# Mutating an antibody against a DUF2285 protein

The target is a DUF2285 domain-containing protein from Sphingomonadaceae: MTNLIDVPSEEGEVCDYDLNNLALYAALMDAADAGLSWQESARQILRLDEYDIISFDLYERHLQRARWIVGKGLQSALIAFSKKT

The starting antibody Fv, with heavy (HC) and light (LC) chains each numbered sequentially: VH: EVQLQESGPSLVKPSQTLSLTCSVTGDSIDRRFWSWIRKFPGNKLEYMGYIQPDGKTVYHPSLKSRISITRDTSKNQYYLQLNSVTTEDTATYYCARAAFYYWGQGTSVTVSS VL: DIVLTQSPATLSVTPGDSVSLSCRASQSVNRFLHWYQQKSHESPRLLIKYASERASGIPSRFSGSGSGTDFTLSINSVETEDFGMYFCQQLISKTVTFGGGTKLEIK

In silico complex, binder last:
């Protein structure tokens, strides 16, 4: 049974949700770089129904969070990993 | 800044088609979900339906036989058509961008002989 | 359809009071619940998204909590501009629904 996808923080340091979803974040960035539509990414990677009114917002939130983590948020991610080990 | 503005008639006769326009500035209508919502006398809100970035539509089941949502991307506008109206369709009609972060000001429509 | 039941229907308070408004869902909506304020002759204004996230520009006196079926909107130290209607909205399903609303009025 798959859990319902949640919404990542819009702001703030890297948290457990982020650490548990790094593979999803990487897949979203790879798909965007490859030109995959948001609909296909939402359906295939996030397991969302692209016809649900909230799905685009959830897609954007996850992709923006992923890009922040590998960019300006990288130090926050490294700190979070060191605490988890 | 994203802004939405409804326009259309304020009075429609029973059995006619209600046609409303939502004009959008500050965003492109082919990149988001765009919806119509109405508020009845007595403050009950009803979600009517939406149009997706690819032009597909989803309608509330109770309206499915009477409703049409369309768009014109060159004008950055989207439209509501509601066929065969009755006095029960009297309401304030809102356009809104999903997930309802931006709402138009609303337009009051009365269905009356 | 998921039914959202808001209580109380009307809440009469004096400015400066702190209040809590309830929204109960007929089945779990997880955290996919938004709160709106609507004053007379205005369009709805998003207050809280995803149960607890304050929308941009919303004062810190507004806060939201809950998940699943029981949700609360809290207003600490009500101000005169806060009077009006408040309603919740679930977005977990294709059939989006709204609560019946709570009217916040001056005592």
């Amino acid at each position: 049974m798959t859990n319902l996808i949640d919404v990542p923080s819009e702001e703030g340091e890297v948290c457990d949700y982020d650490l548990n979803n790094l593979a999803l974040y990487a897949a979203l960035m790879d798909a965007a770089d490859a030109g995959l539509s948001w609909q296909e990414s939402a359906r295939q990677i996030l397991r969302l129904d692209e016809y649900d009114i909230i799905s685009f917002d959830l897609y954007e939130r996850h992709l923006q969070r992923a890009r922040w983590i590998v960019g300006k948020g990288l130090q926050s991610a490294l700190i979070a990993f060191s605490k988890k080990t | 800044e994203v802004q939405l503005q409804e326009s259309g008639p304020s009075l429609v006769k029973p059995s006619q088609t209600l046609s409303l326009t939502c004009s959008v500035t500050g965003d492109s209508i082919d990149r988001r979900f765009w919806s119509w919502i109405r508020k009845f006398p007595g403050n009950k809100l009803e979600y009517m339906g939406y149009i997706q970035p690819d032009g597909k539509t989803v309608y509330h089941p109770s309206l499915k036989s009477r409703i049409s949502i369309t768009r014109d991307t060159s004008k950055n506008q989207y439209y509501l058509q509601l066929n065969s109206v009755t006095t029960e369709d009297t309401a304030t009609y809102y356009c809104a961008r999903a997930a309802f972060y931006y709402w138009g000001q609303g337009t009051s429509v009365t269905v009356s002989s | 359809d998921i039914v959202l039941t808001q209580s109380p229907a009307t809440l009469s308070v004096t400015p400066g009071d702190s209040v809590s408004l309830s929204c109960r869902a007929s089945q779990s909506v997880n955290r996919f619940l938004h709160w709106y304020q609507q004053k007379s002759h205005e369009s709805p204004r998003l207050l809280i998204k995803y149960a607890s996230e304050r929308a941009s520009g919303i004062p810190s006196r507004f806060s939201g909590s809950g998940s699943g079926t029981d949700f609360t909107l809290s207003i600490n130290s009500v101000e005169t501009e806060d009077f009006g209607m408040y309603f919740c909205q679930q977005l977990i399903s294709k059939t989006v629904t709204f609560g019946g609303g709570t009217k916040l009025e001056i005592k």

All structures and binding changes here are computed predictions, not measurements.

## Mutant 1

Problem: In CDR-L2, LC Tyr50 lies against target Val7, Ile54 and Leu58 and hydrogen-bonds to Asp57. In CDR-L1, LC Asn30 grazes target Ile5. What do LC Tyr50Asp and Asn30Leu do?

Solution: Predicted binding is sharply reduced, with no reliable placement on the target. Aspartate probably sacrifices packing and repels target Asp57. The start remains the working design until a mutant improves on it.

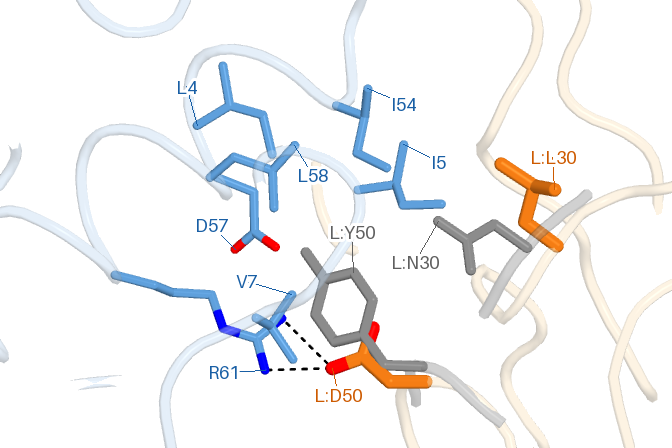
LC Tyr50Asp and Asn30Leu (old side chains gray, new orange) near target Ile5, Val7 and Asp57 (blue). Here and below, any dashes link polar atoms that lie close in one sampled model; the discussion ignores those that don't recur across predictions.

## Mutant 2

Problem: LC Phe32 (CDR-L1) touches target Leu58, LC Leu91 (CDR-L3) touches target Ile54, and LC Tyr50 touches both. How do LC Phe32Ala, Tyr50Trp and Leu91Lys fare?

Solution: The predicted effect is negative. Tryptophan packs broadly and lysine pairs with target Asp57, but both HC Tyr101 and LC position 50 lose their hydrogen bonds to that aspartate. Those losses, with alanine's meagre contact, may outweigh the gains.

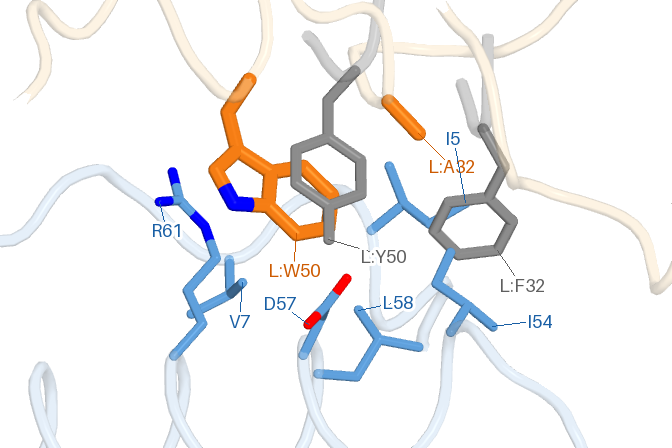
LC Tyr50Trp and Phe32Ala near target Ile54, Asp57 and Leu58.

## Mutant 3

Problem: HC Arg32 (CDR-H1) rests on target Phe56 and pairs with Glu60, while LC Tyr50 bonds to target Asp57. What about HC Arg32Phe with LC Tyr50His?

Solution: Predicted binding is greatly reduced. No dependable complex emerges, so blaming the missing charge or the smaller ring is conjecture.

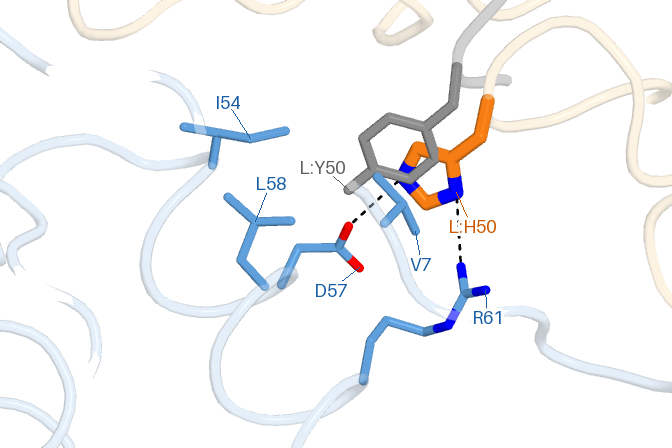
LC Tyr50His near target Val7, Asp57 and Leu58.

## Mutant 4

Problem: HC Tyr50 (CDR-H2) hydrogen-bonds to the target's Tyr51 backbone and touches Ile53. LC Asn30 brushes target Ile5. Do HC Tyr50Phe and LC Asn30Ser matter?

Solution: Predicted binding is essentially unchanged, and neither is kept. Phenylalanine still covers target Ile53, and serine has no steady partner. The tyrosine hydroxyl seems dispensable in this setting.

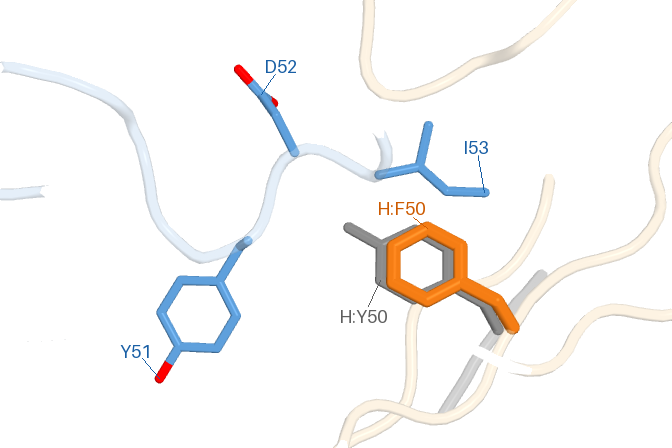
HC Tyr50Phe beside target Tyr51, Asp52 and Ile53.

## Mutant 5

Problem: HC Gln52 (CDR-H2) touches target Tyr51, and HC Phe100 (CDR-H3) touches target Ile53. LC Glu53 (CDR-L2) pairs with target Arg61, close to the like-charged Glu10. What follows from HC Gln52Ile, HC Phe100Trp and LC Glu53His?

Solution: Predicted binding is reduced. Both new HC residues keep their partners, but histidine forfeits the salt bridge and HC Tyr101 leaves target Asp57. Either loss could be responsible.

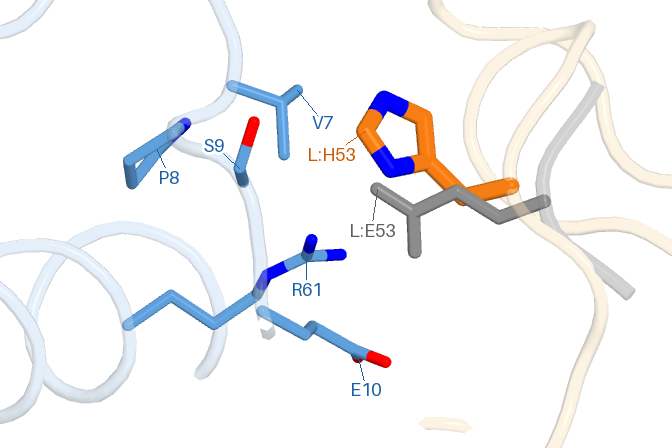
LC Glu53His near target Glu10 and Arg61.

## Mutant 6

Problem: HC Tyr50 and Phe100 meet target Ile53, and LC Tyr50 meets target Asp57. What happens when HC Tyr50Leu, HC Phe100Met and LC Tyr50Met replace these rings?

Solution: The predicted effect is strongly negative, and the antibody's position becomes uncertain. Hydrophobicity alone apparently cannot replace the rings and their hydrogen bonds.

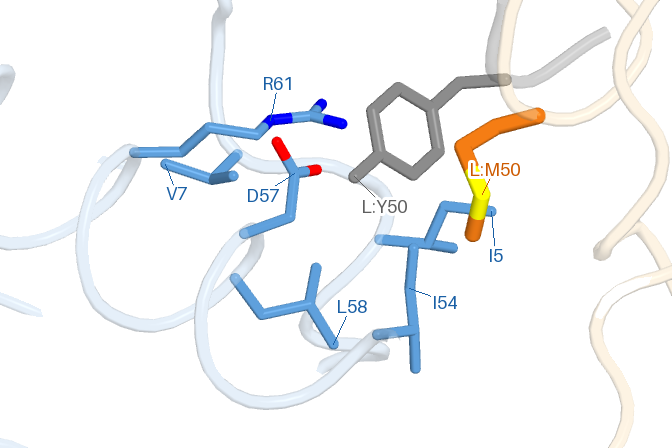
LC Tyr50Met near target Val7, Ile54 and Asp57.

## Mutant 7

Problem: In CDR-H2, HC Gln52 and Lys56 touch target Tyr51, the lysine also hydrogen-bonding to it. HC Asp54 has no steady partner. How do HC Gln52Leu, Asp54Ser and Lys56Gly fare?

Solution: Predicted binding is improved, and this becomes the working design. Leucine lies against target Tyr51, glycine hardly reaches it, and serine stays free. HC Tyr50 gains a hydrogen bond to the target's Ile53 backbone. The trimmed loop may settle better, though no single mutation can be credited.

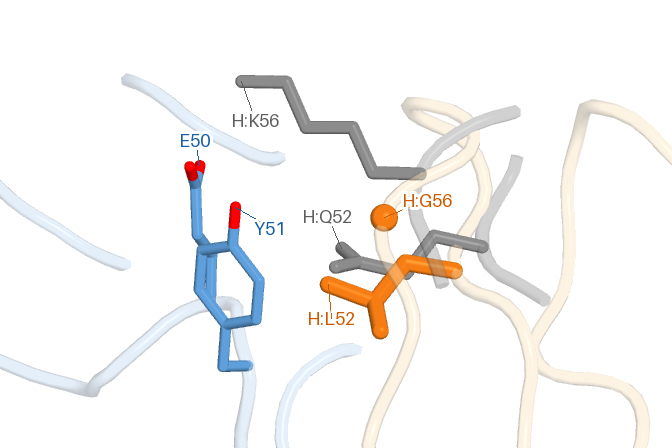
HC Gln52Leu and Lys56Gly beside target Glu50 and Tyr51.

## Mutant 8

Problem: HC Tyr50 now bonds to the target backbone at Tyr51 and Ile53. HC Arg31 (CDR-H1) skims target Phe56. What do HC Arg31Glu and Tyr50Phe do?

Solution: The pair reduces predicted binding. Glutamate remains peripheral, while phenylalanine keeps its packing but loses both bonds. The hydroxyl may matter more than in mutant 4, or this acidic target may disfavor the added glutamate.

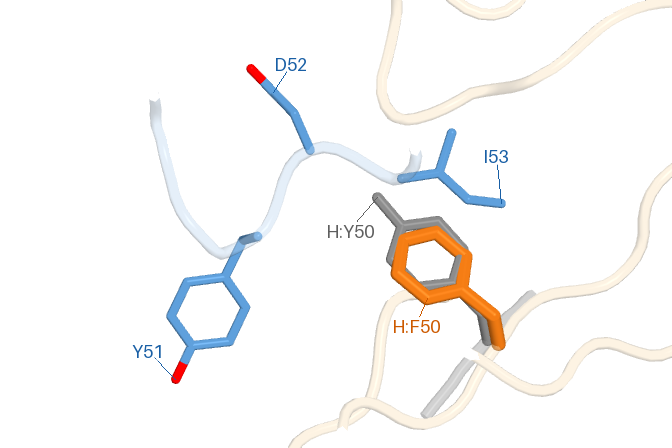
HC Tyr50Phe near target Tyr51 and Ile53.

## Mutant 9

Problem: HC Leu52 touches target Tyr51. In CDR-L3, LC Leu91 meets target Ile53 and Ile54, and LC Ile92 meets target Leu4. What about HC Leu52Phe with LC Leu91Thr and Ile92Val?

Solution: The predicted effect is negative. Phenylalanine retains target Tyr51, but the shorter LC side chains lose target Ile54 and Leu4, probably loosening the fit.

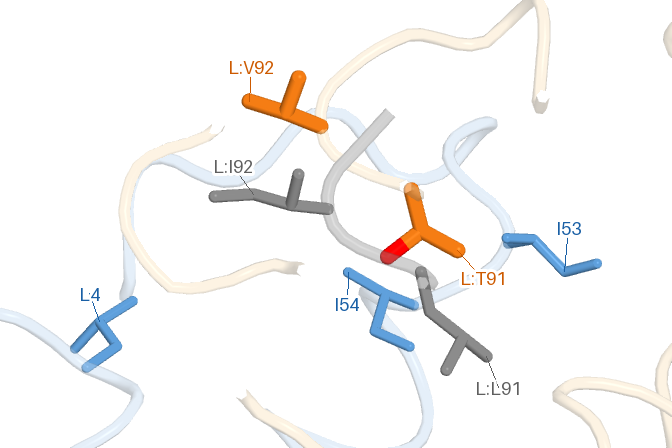
LC Leu91Thr and Ile92Val near target Leu4, Ile53 and Ile54.

## Mutant 10

Problem: HC Phe100 touches target Ile53, framework LC Lys49 pairs with target Glu10, and LC Tyr50 bonds to target Asp57. What comes of HC Phe100Leu with LC Lys49Gly and Tyr50Phe?

Solution: Predicted binding is severely reduced, with no trustworthy arrangement of the complex. Removing neighboring polar links is a plausible cause.

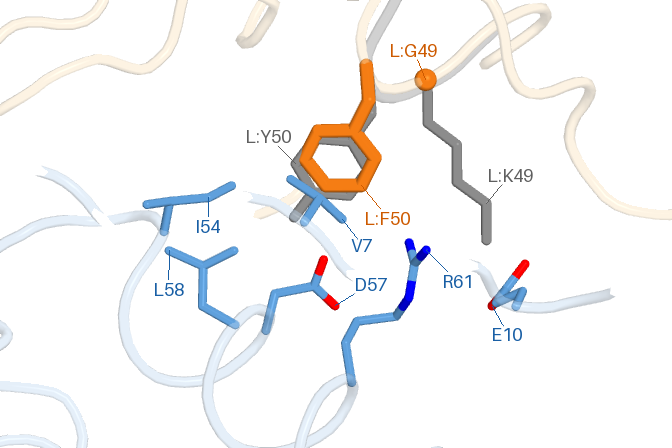
LC Tyr50Phe and Lys49Gly, overlaid on the working design's pose, near target Glu10 and Asp57.

## Mutant 11

Problem: HC Leu52 touches target Tyr51, LC Asn30 grazes target Leu4, and LC Lys94 (CDR-L3) pairs with target Asp49 and Asp52. How do HC Leu52Gln, LC Asn30Arg and LC Lys94Gly fare?

Solution: The predicted effect is roughly neutral, so the working design stands. Glutamine and arginine bond to the target backbone at Tyr51 and Ile5, respectively. Either they compensate, or the lost salt bridges contribute little.

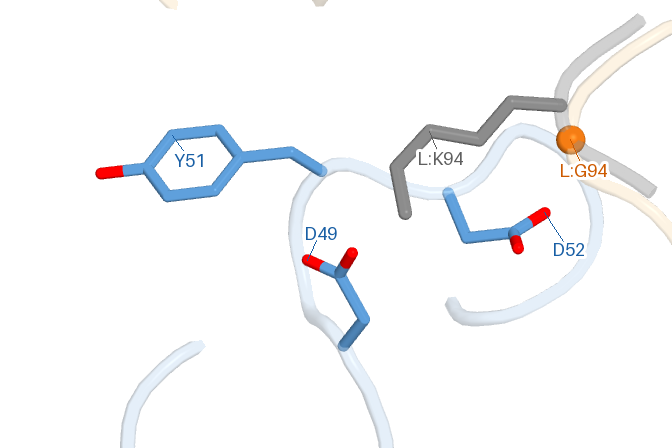
LC Lys94Gly near target Asp49, Tyr51 and Asp52.

## Mutant 12

Problem: HC Arg32 pairs with target Glu60, and LC Tyr50 bonds to target Asp57. What do HC Arg32Ile and LC Tyr50Trp bring?

Solution: Predicted binding is reduced. Isoleucine stays on target Phe56 and tryptophan again packs widely, but both polar links vanish. As in mutant 2, LC Lys49 loses target Glu10, suggesting that the larger ring shifts the fit.

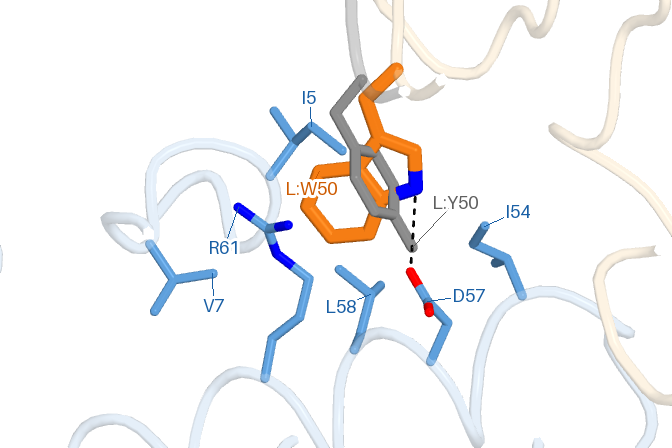
LC Tyr50Trp near target Ile54, Asp57 and Arg61.

## Mutant 13

Problem: HC Phe33 (CDR-H1) nestles among target Trp38, Asp52, Ile53 and Phe56. HC Leu52 touches target Tyr51. What about HC Phe33Ile and Leu52Asp?

Solution: The predicted effect is negative. Isoleucine reaches only target Ile53, and aspartate scarcely meets target Tyr51. Lost packing is the likely cost.

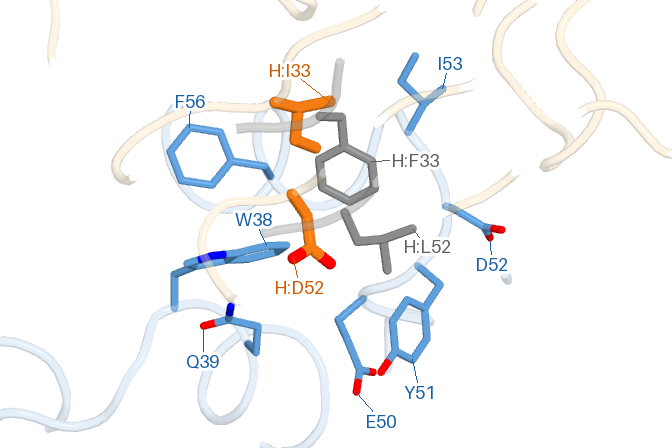
HC Phe33Ile and Leu52Asp near target Trp38, Tyr51, Ile53 and Phe56.

## Mutant 14

Problem: HC Leu52 rests on target Tyr51, while LC Lys94 forms salt bridges with target Asp49 and Asp52. What follows from HC Leu52Ile and LC Lys94Asn?

Solution: The predicted effect is positive, and both join the working design. Isoleucine contacts target Glu50 and Tyr51, HC Ser54 gains a hydrogen bond to target Glu50, and asparagine bonds to target Asp52. These gains may outweigh the salt bridges, which often contribute little when exposed to water.

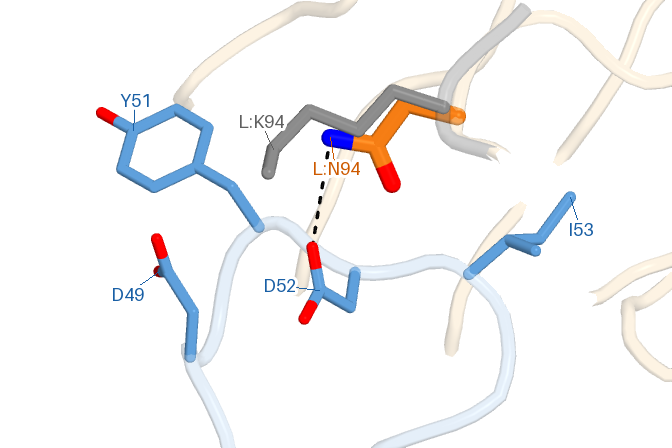
LC Lys94Asn near target Asp49 and Asp52.

## Mutant 15

Problem: HC Ile52 contacts target Glu50 and Tyr51, and LC Asn30 now lacks a steady partner. How do HC Ile52Gln and LC Asn30Arg fare?

Solution: Predicted binding is reduced. Both new residues bond to the target backbone, but the contacts with target Glu50 disappear. Mutant 11 has no such contacts to lose, which may explain its different outcome.

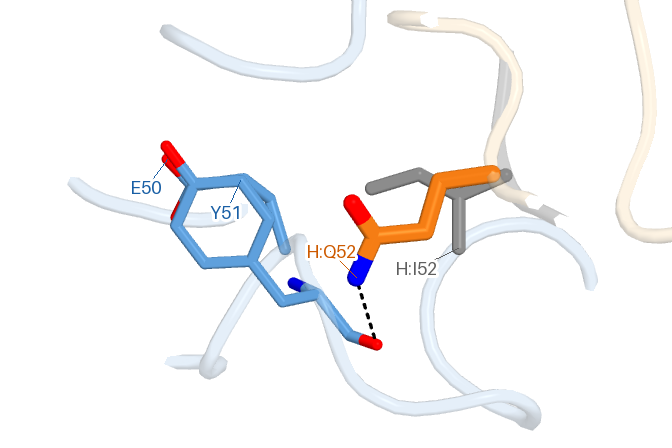
HC Ile52Gln beside target Glu50 and Tyr51.

## Mutant 16

Problem: HC Arg32 and Phe33 share target Phe56, while LC Phe32 covers target Val7, Ile54 and Leu58. What do HC Arg32Val, HC Phe33Leu and LC Phe32Tyr do?

Solution: Together they reduce predicted binding. Valine keeps target Phe56, leucine loses it, and tyrosine only skims target Ile5 and Leu58. Both original phenylalanines probably fit these nonpolar patches better.

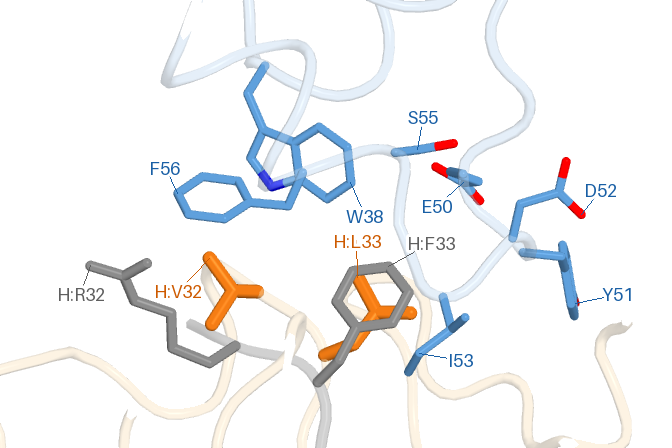
HC Phe33Leu and Arg32Val near target Trp38, Ile53 and Phe56.

## Mutant 17

Problem: HC Tyr101 (CDR-H3) hydrogen-bonds to target Asp57. LC Arg31 (CDR-L1) pairs with target Asp6 and bonds to the Val7 backbone. What about HC Tyr101Phe with LC Arg31Gly?

Solution: The predicted effect is strongly negative. Both replacements make only glancing contact, and LC Phe32 and Tyr50 lose target Val7. The missing polar links probably help hold the surrounding packing in place.

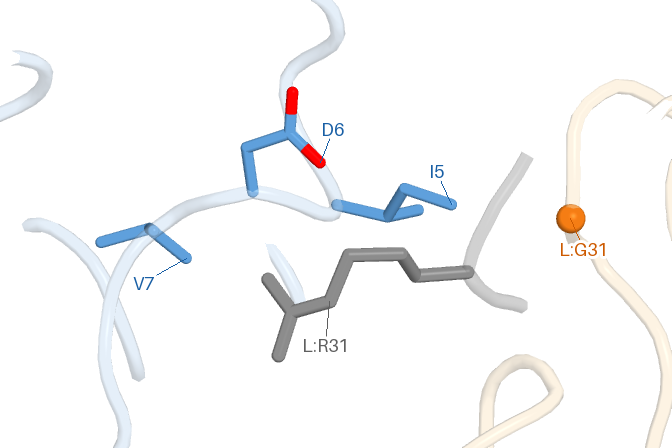
LC Arg31Gly beside target Ile5, Asp6 and Val7.

## Mutant 18

Problem: HC Ala99 (CDR-H3) touches target Asp57, LC Arg31 holds target Asp6 and Val7, and LC Asn94 bonds to target Asp52. What comes of HC Ala99Val with LC Arg31Phe and Asn94Pro?

Solution: Predicted binding is greatly reduced. Valine adds contact with target Ile54 and phenylalanine meets target Ile5, while proline has no steady partner. Losing arginine, as in mutant 17, is a likely contributor.

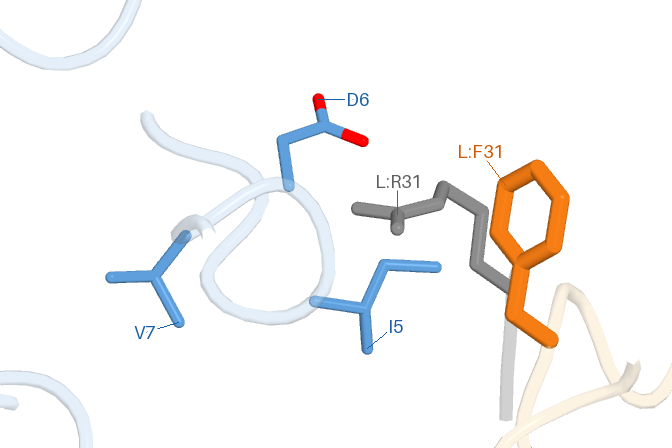
LC Arg31Phe beside target Ile5, Asp6 and Val7.

## What this target wants

Mutant 14 is the best design, carrying HC Gln52Ile, Asp54Ser and Lys56Gly with LC Lys94Asn. Its predicted binding is greatly improved over the start, with moderate confidence in the modelled interface.

Final sequence: VH: EVQLQESGPSLVKPSQTLSLTCSVTGDSIDRRFWSWIRKFPGNKLEYMGYIIPSGGTVYHPSLKSRISITRDTSKNQYYLQLNSVTTEDTATYYCARAAFYYWGQGTSVTVSS VL: DIVLTQSPATLSVTPGDSVSLSCRASQSVNRFLHWYQQKSHESPRLLIKYASERASGIPSRFSGSGSGTDFTLSINSVETEDFGMYFCQQLISNTVTFGGGTKLEIK

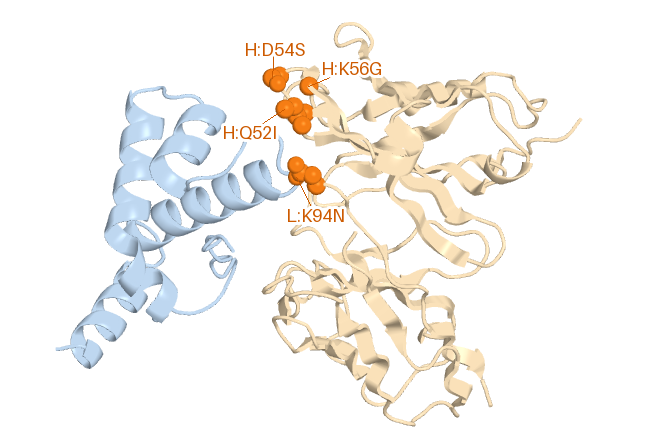
The final complex, with the target pale blue, the antibody pale orange and the mutated side chains as orange spheres.

Every mutant combines mutations, so preferences at single positions are inferences. The predictions favor tyrosines at LC 50 and HC 101 to bond with target Asp57, and LC Arg31, Lys49 and Glu53 to pair with target Asp6, Glu10 and Arg61, respectively. They favor HC Phe33, Tyr50 and Phe100 around target Ile53, with nonpolar LC Phe32 and Leu91 against target Ile54.

Near target Glu50, Tyr51 and Asp52, the preferred combination is a branched hydrophobic residue at HC 52, small residues at HC 54 and 56, and a neutral hydrogen-bonding side chain at LC 94. The predictions discourage replacing LC Tyr50 or Arg31, shrinking the central hydrophobic side chains, and trading the hydrogen bonds to target Asp57 for extra bulk.